# Binding at the strand edge of a Selenomonas protein

A tyrosine sits on a loop of the target, just ahead of a β-strand that can offer backbone hydrogen bonds to a partner. The target is a Tat pathway signal sequence domain protein from Selenomonas, possibly a single domain of it, and the binder was a 72-residue miniprotein. All structures and binding effects described here were predicted by computation, and none was measured in a laboratory.

Target sequence: MKKIMAMSMLMFALAFNIYHTAEAVDLSYRGPTISYDEHSLYVIDRDRLEFRVVQFTGSGADTAWYQWRGEYVNNQPFVRVGILSNGEYHWRKYPVWGEEAPYGVIFRNVWKRVYGYGFS

Starting binder: MKKYYINIFFFNPTPEQVKRLESVEGFKPEIVDDNVVEGRIEEDDVEKLLKAIGISEEDIKEFMAALKEMNQ

Predicted structure:
Amino acid sequence: MKKIMAMSMLMFALAFNIYHTAEAVDLSYRGPTISYDEHSLYVIDRDRLEFRVVQFTGSGADTAWYQWRGEYVNNQPFVRVGILSNGEYHWRKYPVWGEEAPYGVIFRNVWKRVYGYGFS
Amino acid sequence: MKKYYINIFFFNPTPEQVKRLESVEGFKPEIVDDNVVEGRIEEDDVEKLLKAIGISEEDIKEFMAALKEMNQ
């Protein structure tokens, strides 16, 4: 688990550094691009927020569901993200405030757009 | 026939890439977090936006296919 996460974070950081340096010479954008569908928003209250996105995963574009259910683990908030791959949804939980991948950042920005104030 | 708008996020764009996004008619990028840019655009204009920031034609086709599938 730790080695896989560390390798993923290392690869993300390495790719970011390489693209950041190369972008002084190469103007192509290489970072994640994520689009969410305003019409997929399902909002009941502060404990339930769902929406779909289209996001690049580095190897292609995927549709993903984001689901907030008011879930806390060791007093830290987590959002569920389900990515469709090979006909199956692969659900994982991501810390809302974590530095791992953009999922927390996307969730917090969609939260702010929906509610008019930052997640807290 | 309704026009669909989507919100799109760009992570870690360079200042030059932000300028390219700003040049796309109908897209007003805003910095919403450290090195995160968000804007709203009509779905029909998404391809133009992705081309402007330099995403490959192959990746754009995959993104657009996923976007259309999402709207099913």

The starting binder paired its first strand with the target's Pro32 to Tyr36, close to that tyrosine, Tyr29. Its third helix lay across the target's sheet around Val54 and Phe56. Each variant was made from the baseline, the best design up to that point, and compared with it.

## The Tyr29 loop and the neighboring sheet

Y5N, I53Y and F63H together were predicted to weaken binding. The binder's Phe63 had rested against the target's Thr33, Val54, Phe56 and Ala61. Histidine gained a hydrogen bond to the target's Ser35 but left Thr33 and Ala61, while the binder's Tyr53 lost isoleucine's backbone bond and packing with Tyr29. The binder shifted, and its new polar contacts probably did not repay the lost packing.

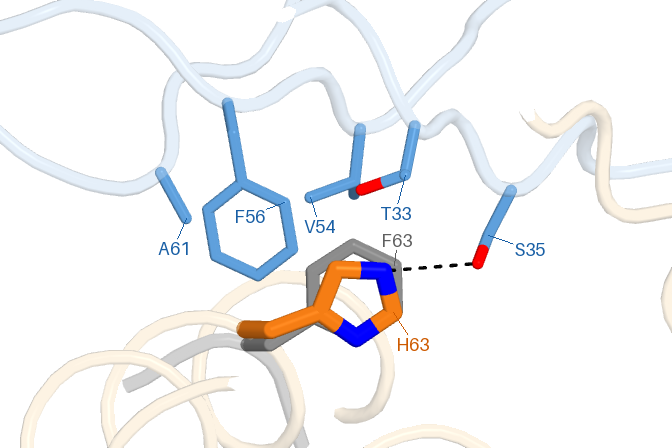
F63H beside target Thr33, Ser35, Val54, Phe56 and Ala61, with the old side chain gray, the new one orange and target residues blue. Each close-up shows one of several predicted models, with close polar atoms joined by dashes; some don't hold up in repeat predictions, and the text doesn't count them.

The combination F11R, I53V, D59Q and M70D was computed to be unfavorable. No reliable placement emerged, so the new contacts are unknown. The binder's Phe11 had lain among the target's Pro32, Ile34, Pro102, Val105 and Ile106, and its Met70 against Val53 and Val54. Charges would plausibly suit neither nonpolar patch.

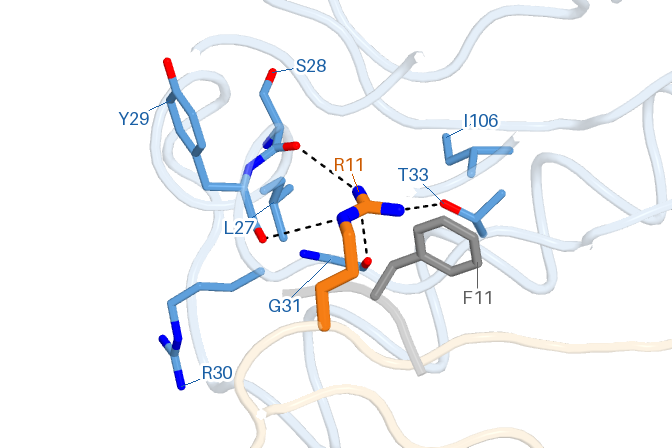
F11R near target Tyr29, Arg30, Thr33 and Ile106.

A variant with K3W, I8T, I55M and N71R was predicted to strengthen binding greatly, and became the baseline. On the binder's first strand, Ile8 had leaned on the target's Thr33 and Ser35; Thr8 hydrogen-bonded to Ser35 instead. Threonine keeps a strand-friendly branched shape while offering a hydroxyl. The binder's Met55 retained the target's Phe56 but left Tyr29, and Trp3 and Arg71 had no persistent partners. The pose also moved, so no single edit could take the credit.

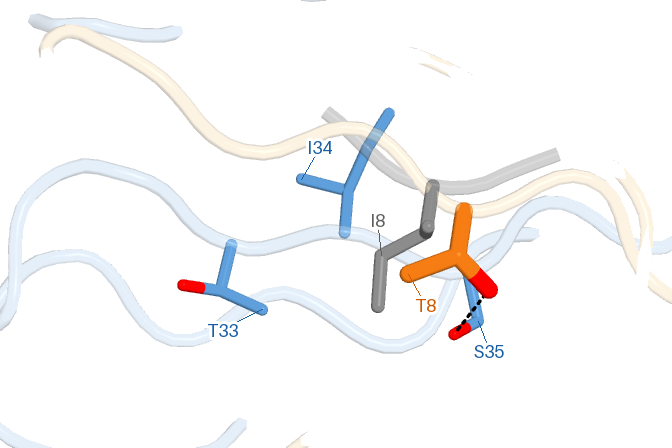
I8T opposite target Thr33, Ile34 and Ser35.

Y4Q, E62R, A66L and L67K were computed to be strongly unfavorable. In the binder's third helix, Ala66 had fitted against the target's Val54 and made a backbone hydrogen bond to the target's Thr63. Leucine lost that bond, Lys67 largely gave up its predecessor's contact with Val54, and the binder shifted. Although Arg62 reached the target's Phe56 and Ala61, added bulk and charge may have unsettled the helix.

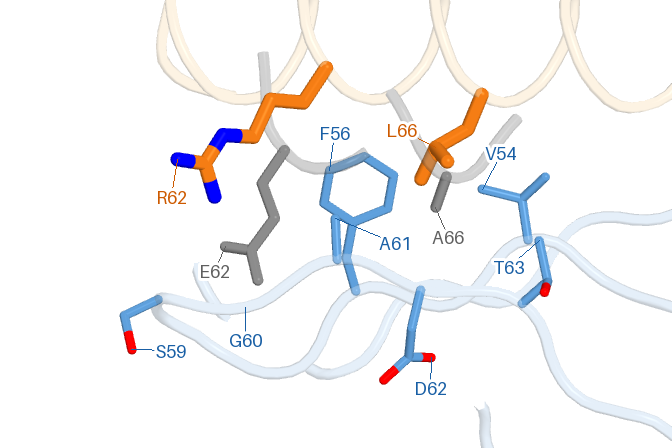
A66L and E62R near target Val54, Phe56, Ala61, Asp62 and Thr63.

Pairing I53V with E62A was predicted to weaken binding. The binder's Ile53 had only brushed the target's Tyr29, and the shorter valine lost touch; position 62 stayed marginal. As the pose shifted, the binder's Phe9 and Phe11 lost contact with the target's Val110 and Asn109, respectively. The small local changes did not clearly explain the result.

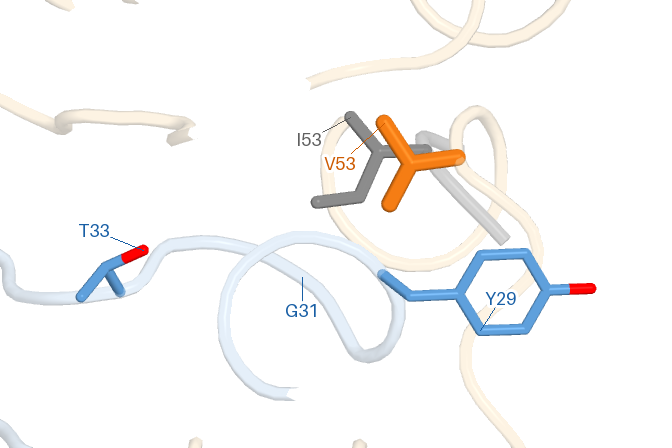
I53V near target Tyr29, Gly31 and Thr33.

## The paired strands and their flanks

W3K with E38A was computed to be favorable, and both edits were carried forward. The binder's Glu38 had formed a salt bridge with the target's Arg113. Alanine gave this up, but the binder's Asn7 now lay against Arg113, its Tyr5 gained a backbone bond to His39, and its Phe11 reached Ile34. The restored Lys3 merely grazed the target. The bridge was apparently dispensable, perhaps because the strand settled better without it.

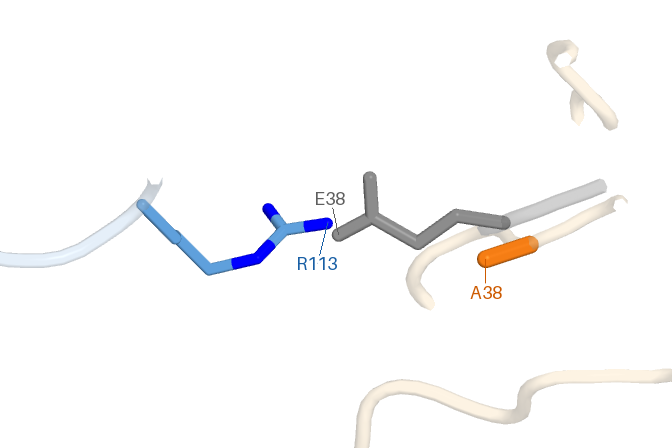
E38A beside target Arg113.

F11A, E62D and R71P were predicted to weaken binding sharply. The variant could not be placed with any certainty. Alanine removed the binder's ring from the hydrophobic pocket between the target's Pro32 and Ile106, a likely cause. However, proline also removed the salt bridge that the binder's Arg71 had by then formed with the target's Asp37, and could have distorted the helix end.

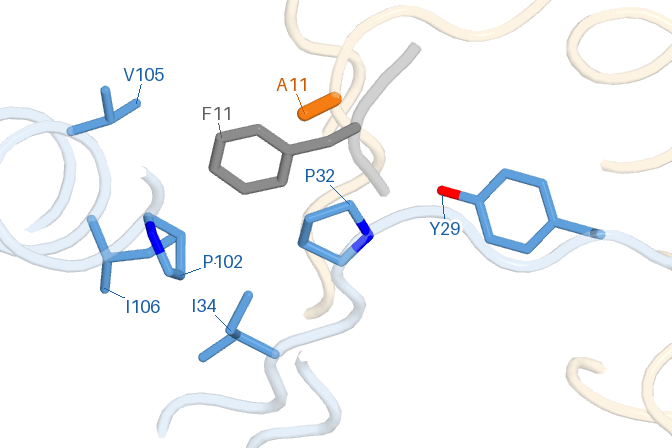
F11A, laid onto the earlier design's pose, with target Tyr29, Pro32, Ile34, Pro102, Val105 and Ile106.

The edits Y5F, F10W and M70E were computed to be highly unfavorable. The binder's Met70 had stretched across the target's Asp37, Arg52, Val53, Val54 and Thr63; glutamate only skimmed Arg52 and more distant residues. The binder's Trp10 lost Phe10's contacts with Tyr29 and Thr33, and Phe5 lost the bond to His39. With the pose displaced, the hydrogen bonds of the binder's Thr8 and Phe11 went too.

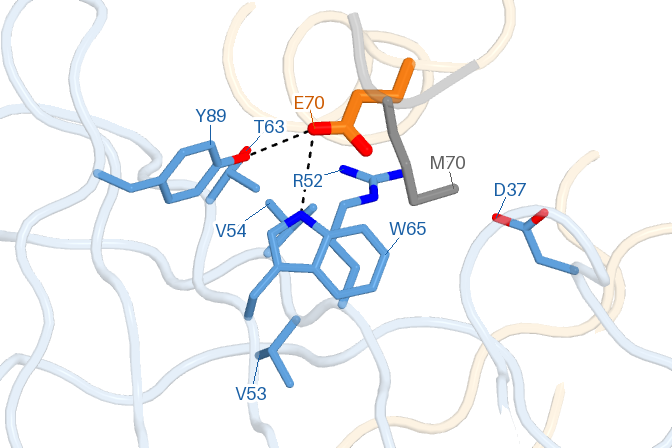
M70E among target Asp37, Arg52, Val53, Val54, Thr63, Trp65 and Tyr89.

Binding was predicted to strengthen with I6V, E58D and E62A, which gave a new baseline. The binder's Val6 touched the target's Ser35 and Tyr36, where isoleucine had touched only Ser35, so the smaller branch may have let the strands nest more closely. The binder's Asp58 stayed clear of the target and Ala62 remained marginal, while its Phe63 gained contact with Ala61. E62A had also appeared in an unfavorable variant, leaving its own effect uncertain.

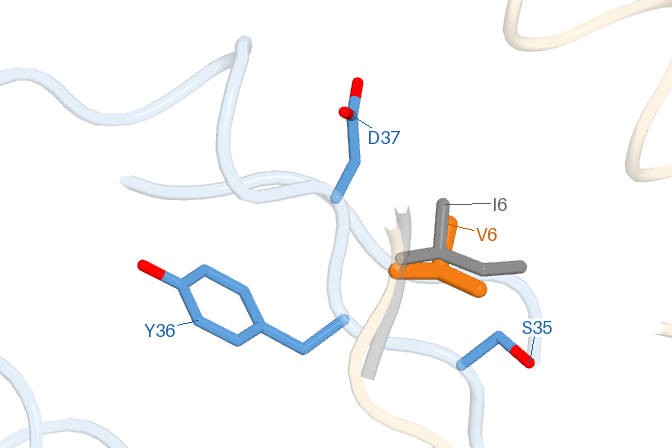
I6V beside target Ser35, Tyr36 and Asp37.

Y5W and E69D left predicted binding essentially unchanged, and the baseline stood. The binder's Trp5 kept the backbone bond to the target's His39 and added one to the target's Glu38. Such bonds need no particular side chain, which may explain the tolerance. The binder's Asp69 lost a faint contact with Leu84, and its Ala66 lost the bond to the target's Thr63.

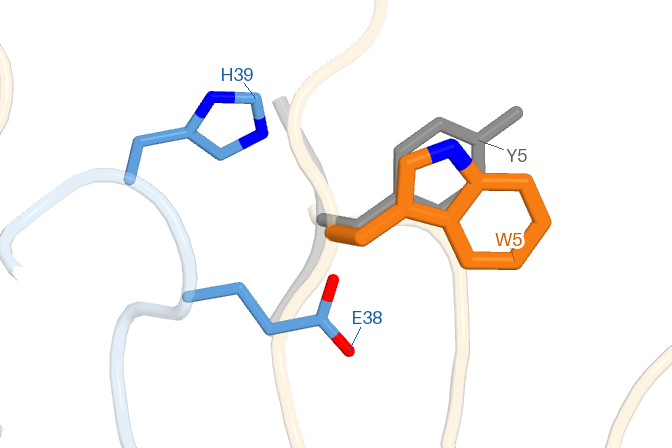
Y5W beside target Glu38 and His39.

K3L, D59Q and A66K were computed to be very unfavorable. The binder's Asp59 had paired with the target's Arg30; neutral glutamine kept contact with Phe56 but lost the salt bridge. The binder's Lys66 still met the target's Val54 and Ala61 but, like leucine before it, lost the backbone bond to Thr63. This spot seemed to suit a small residue.

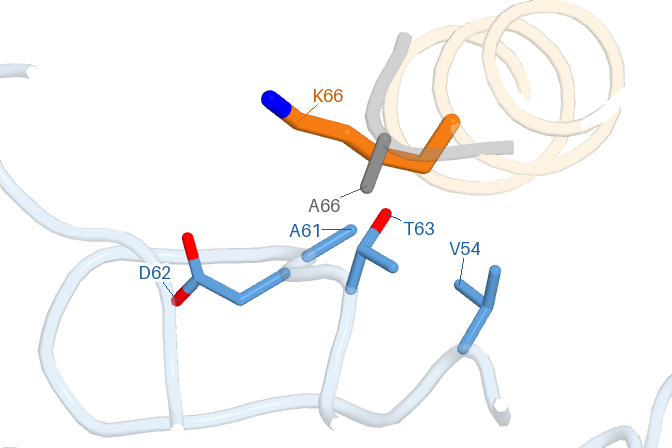
A66K near target Val54, Ala61, Asp62 and Thr63.

Together, Y5S, V6I, N7R and I53K were predicted to weaken binding substantially. The binder's Asn7 had hydrogen-bonded to both the target's Glu38 and Arg113. Arginine formed a salt bridge with the former but brought positive charge close to the latter, so a neutral amide probably suited this mixed site better. Ser5 traded the target's His39 for Glu38, Lys53 loosened from Tyr29, and the binder's Phe11 lost its backbone bonds.

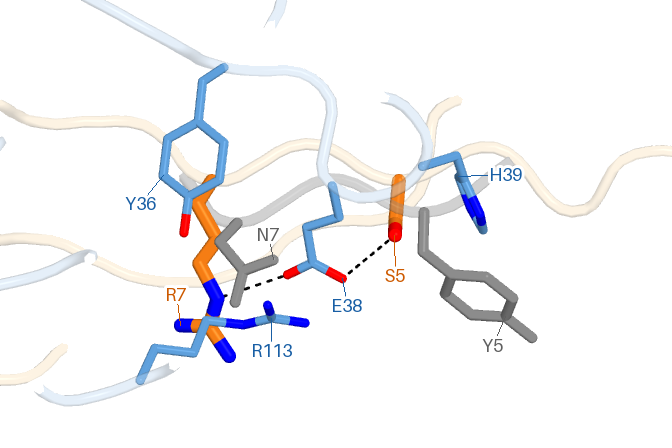
N7R and Y5S with target Tyr36, Glu38, His39 and Arg113.

## The surface around Pro32 and the adjacent helix

F10W with I53L was computed to be markedly unfavorable. The binder's Trp10 moved from Phe10's place against the target's Tyr29 and Thr33 onto Gly31 and Pro32, and Leu53 left Tyr29. In the shifted pose, the binder's Val6 and Thr8 lost Ser35. Both variants carrying Trp10 were displaced, suggesting that its ring was too large.

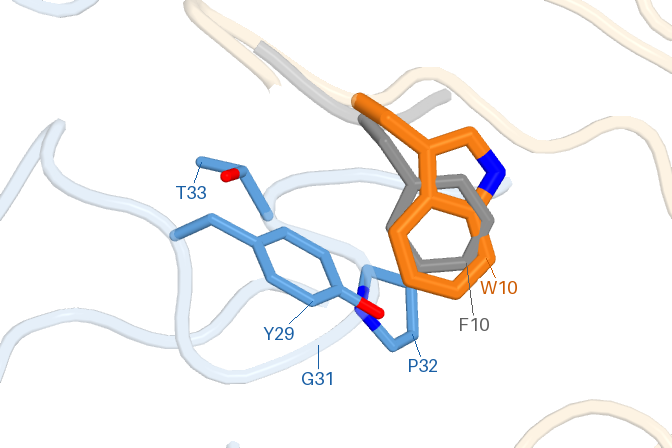
F10W with target Tyr29, Gly31, Pro32 and Thr33.

A large weakening of binding was predicted for F10Q, F11L and V46Y. The binder's Leu11 kept the target's Pro32, Ile34 and Pro102 but lost Val105, Ile106 and the backbone bond to Tyr29. Gln10 exchanged aromatic packing for hydrogen bonds to the target's Pro32 backbone and Thr33, and Tyr46 bonded to Ser35. These polar gains apparently could not replace the rings.

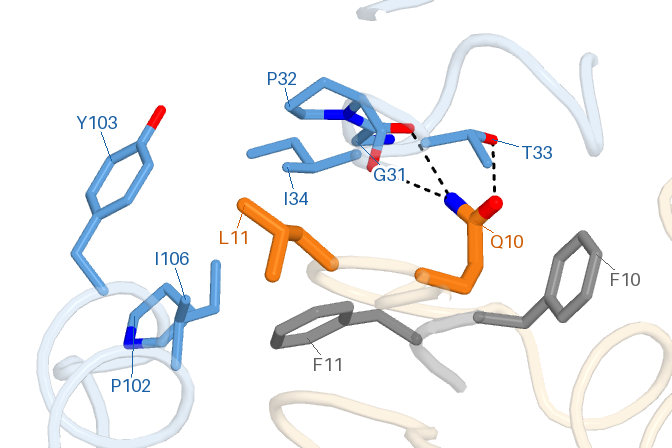
F11L and F10Q near target Pro32, Thr33, Ile34, Pro102 and Ile106.

Y4D, F10L and G54N were computed to be unfavorable. The binder's Leu10 preserved contact with the target's Tyr29 and Thr33, Asn54 kept glycine's backbone bond to Tyr29, and Asp4 hydrogen-bonded to His39 in place of tyrosine's packing. The binder's Phe11, however, slipped from Ile34 and Val105, perhaps a greater cost than any local change.

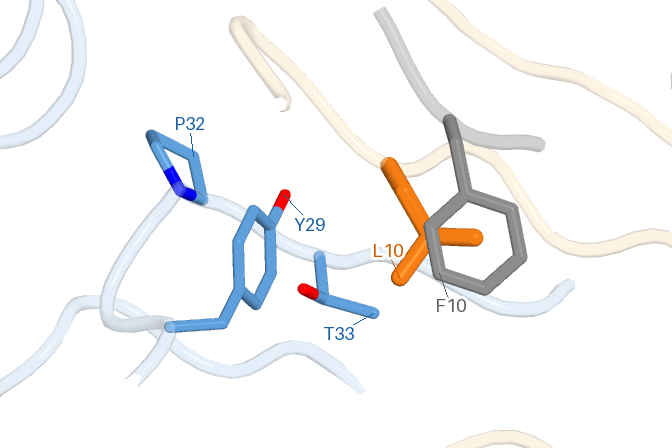
F10L with target Tyr29, Pro32 and Thr33.

The variant carrying V32M, D33E, S56L and E69D was predicted to weaken binding. On the binder's second strand, Asp33 had touched the target's Val105, paired with Arg108 and hydrogen-bonded to Asn109. The longer glutamate exchanged these for a salt bridge with Lys112, and Met32 only grazed Asn109, where valine had nestled. Short side chains seemed to fit this target helix better, even though the binder's Leu56 gained contacts with Ser28 and Arg30.

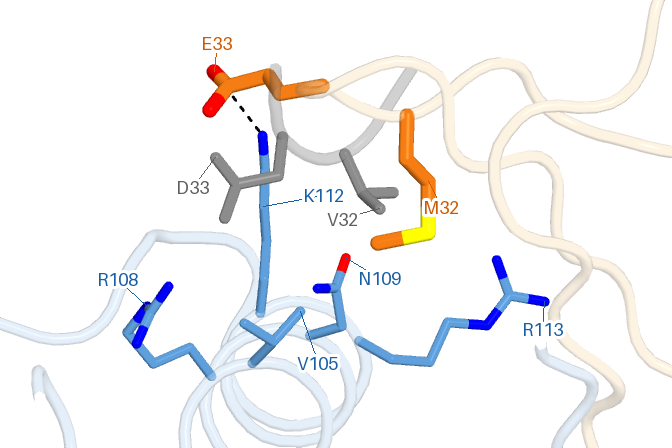
D33E and V32M near target Val105, Arg108, Asn109, Lys112 and Arg113.

## The rim around Arg30 and Asp37

K3W, D59N and R71A were computed to be strongly unfavorable. The binder's third helix lost its salt bridges, Asp59 to the target's Arg30 and Arg71 to Asp37, though Asn59 still touched Phe56. The binder shifted and its Thr8 parted from Ser35. Trp3 made no lasting contact and had been present in an earlier baseline, so the lost charges were the likelier cause.

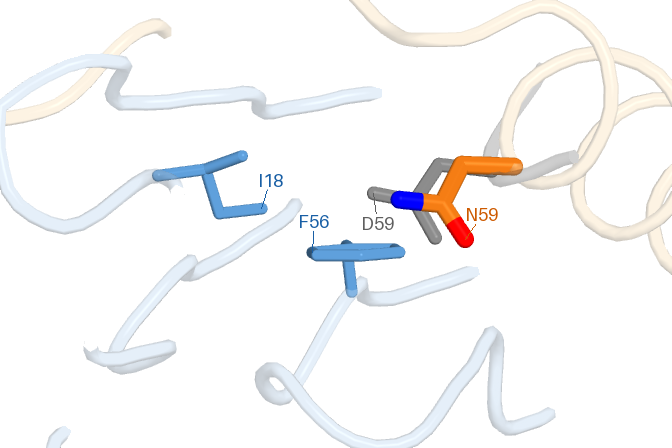
D59N, with the old binder laid onto the new pose, and target Ile18 and Phe56.

L50Q, E69R and R71I were predicted to weaken binding considerably. The binder's Arg69 formed a salt bridge with the target's Asp62, but Ile71 abandoned Asp37, and its Phe9 and Phe10 lost Ile106 and Tyr29, respectively. Gln50, like leucine, scarcely met the target's Thr33; its polarity may instead have disturbed the binder's own core.

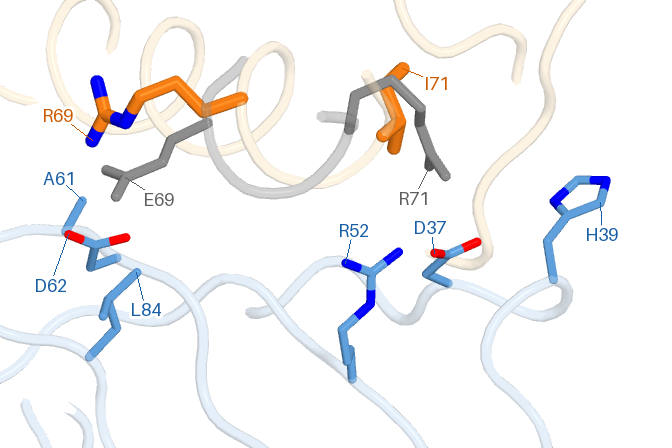
R71I and E69R near target Asp37, Arg52, Asp62 and Leu84.

V6F with M55I was computed to be very unfavorable. Both residues gained neighbors: the binder's Phe6 added the target's Asp37 to Ser35 and Tyr36, and Ile55 added Leu27 to Phe56. Yet the binder's Asn7, Phe11 and Val32 lost packing against Arg113, Ile34 and Asn109, respectively. The bulky ring may have pushed the strand out of position, though the return to Ile55 could also have contributed.

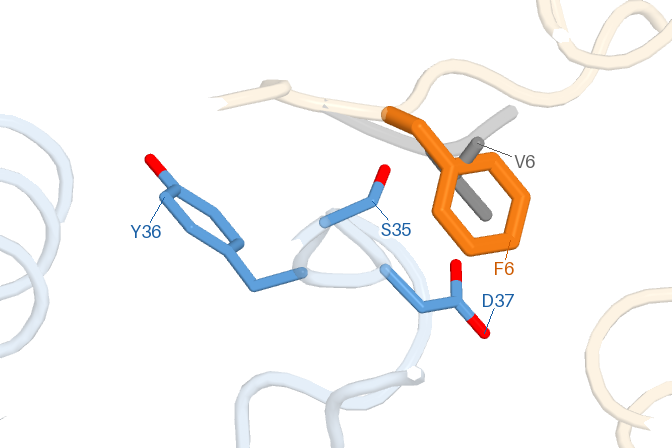
V6F beside target Ser35, Tyr36 and Asp37.

## The whole interface

The best design was the baseline established by I6V, E58D and E62A, which also carried I8T, E38A, I55M and N71R. It was predicted to bind far more strongly than the start, with a confidently modelled interface.

Final binder: MKKYYVNTFFFNPTPEQVKRLESVEGFKPEIVDDNVVAGRIEEDDVEKLLKAIGMSEDDIKAFMAALKEMRQ

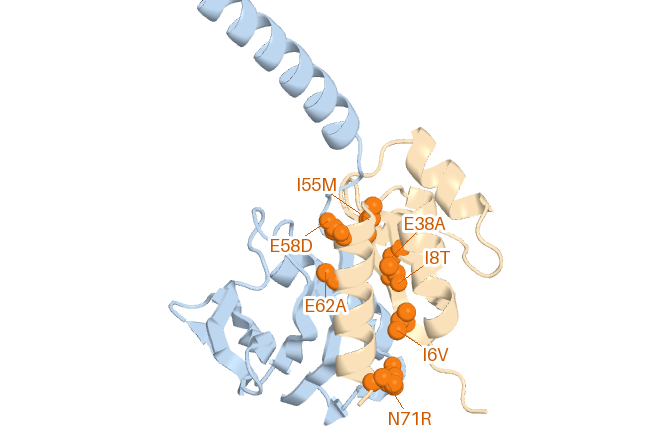
The final complex, with the target pale blue, the binder pale orange and side chains that differ from the start as orange spheres.

Although no edit was tested alone, the predictions favored a binder strand paired along the target's Pro32 to Tyr36. On that strand, they favored phenylalanine at 11 for the hydrophobic pocket and at 10 against Tyr29, a compact valine at 6, a neutral asparagine at 7 between the target's Glu38 and Arg113, and threonine at 8 facing Ser35. Nearby, the binder's Ile53 and Gly54 held Tyr29, and its short Val32 and Asp33 fitted the helix bearing Arg108 and Asn109.

Across the target's Val54 and Phe56, the predictions favored the binder's nonpolar Met55, Phe63, Leu67 and Met70 with a small Ala66, flanked by Asp59 and Arg71 as partners for the target's Arg30 and Asp37. They argued against charges in the nonpolar patches, extra bulk at binder positions 6, 10 and 66, a smaller residue at 11, and new polar contacts bought at the expense of existing packing.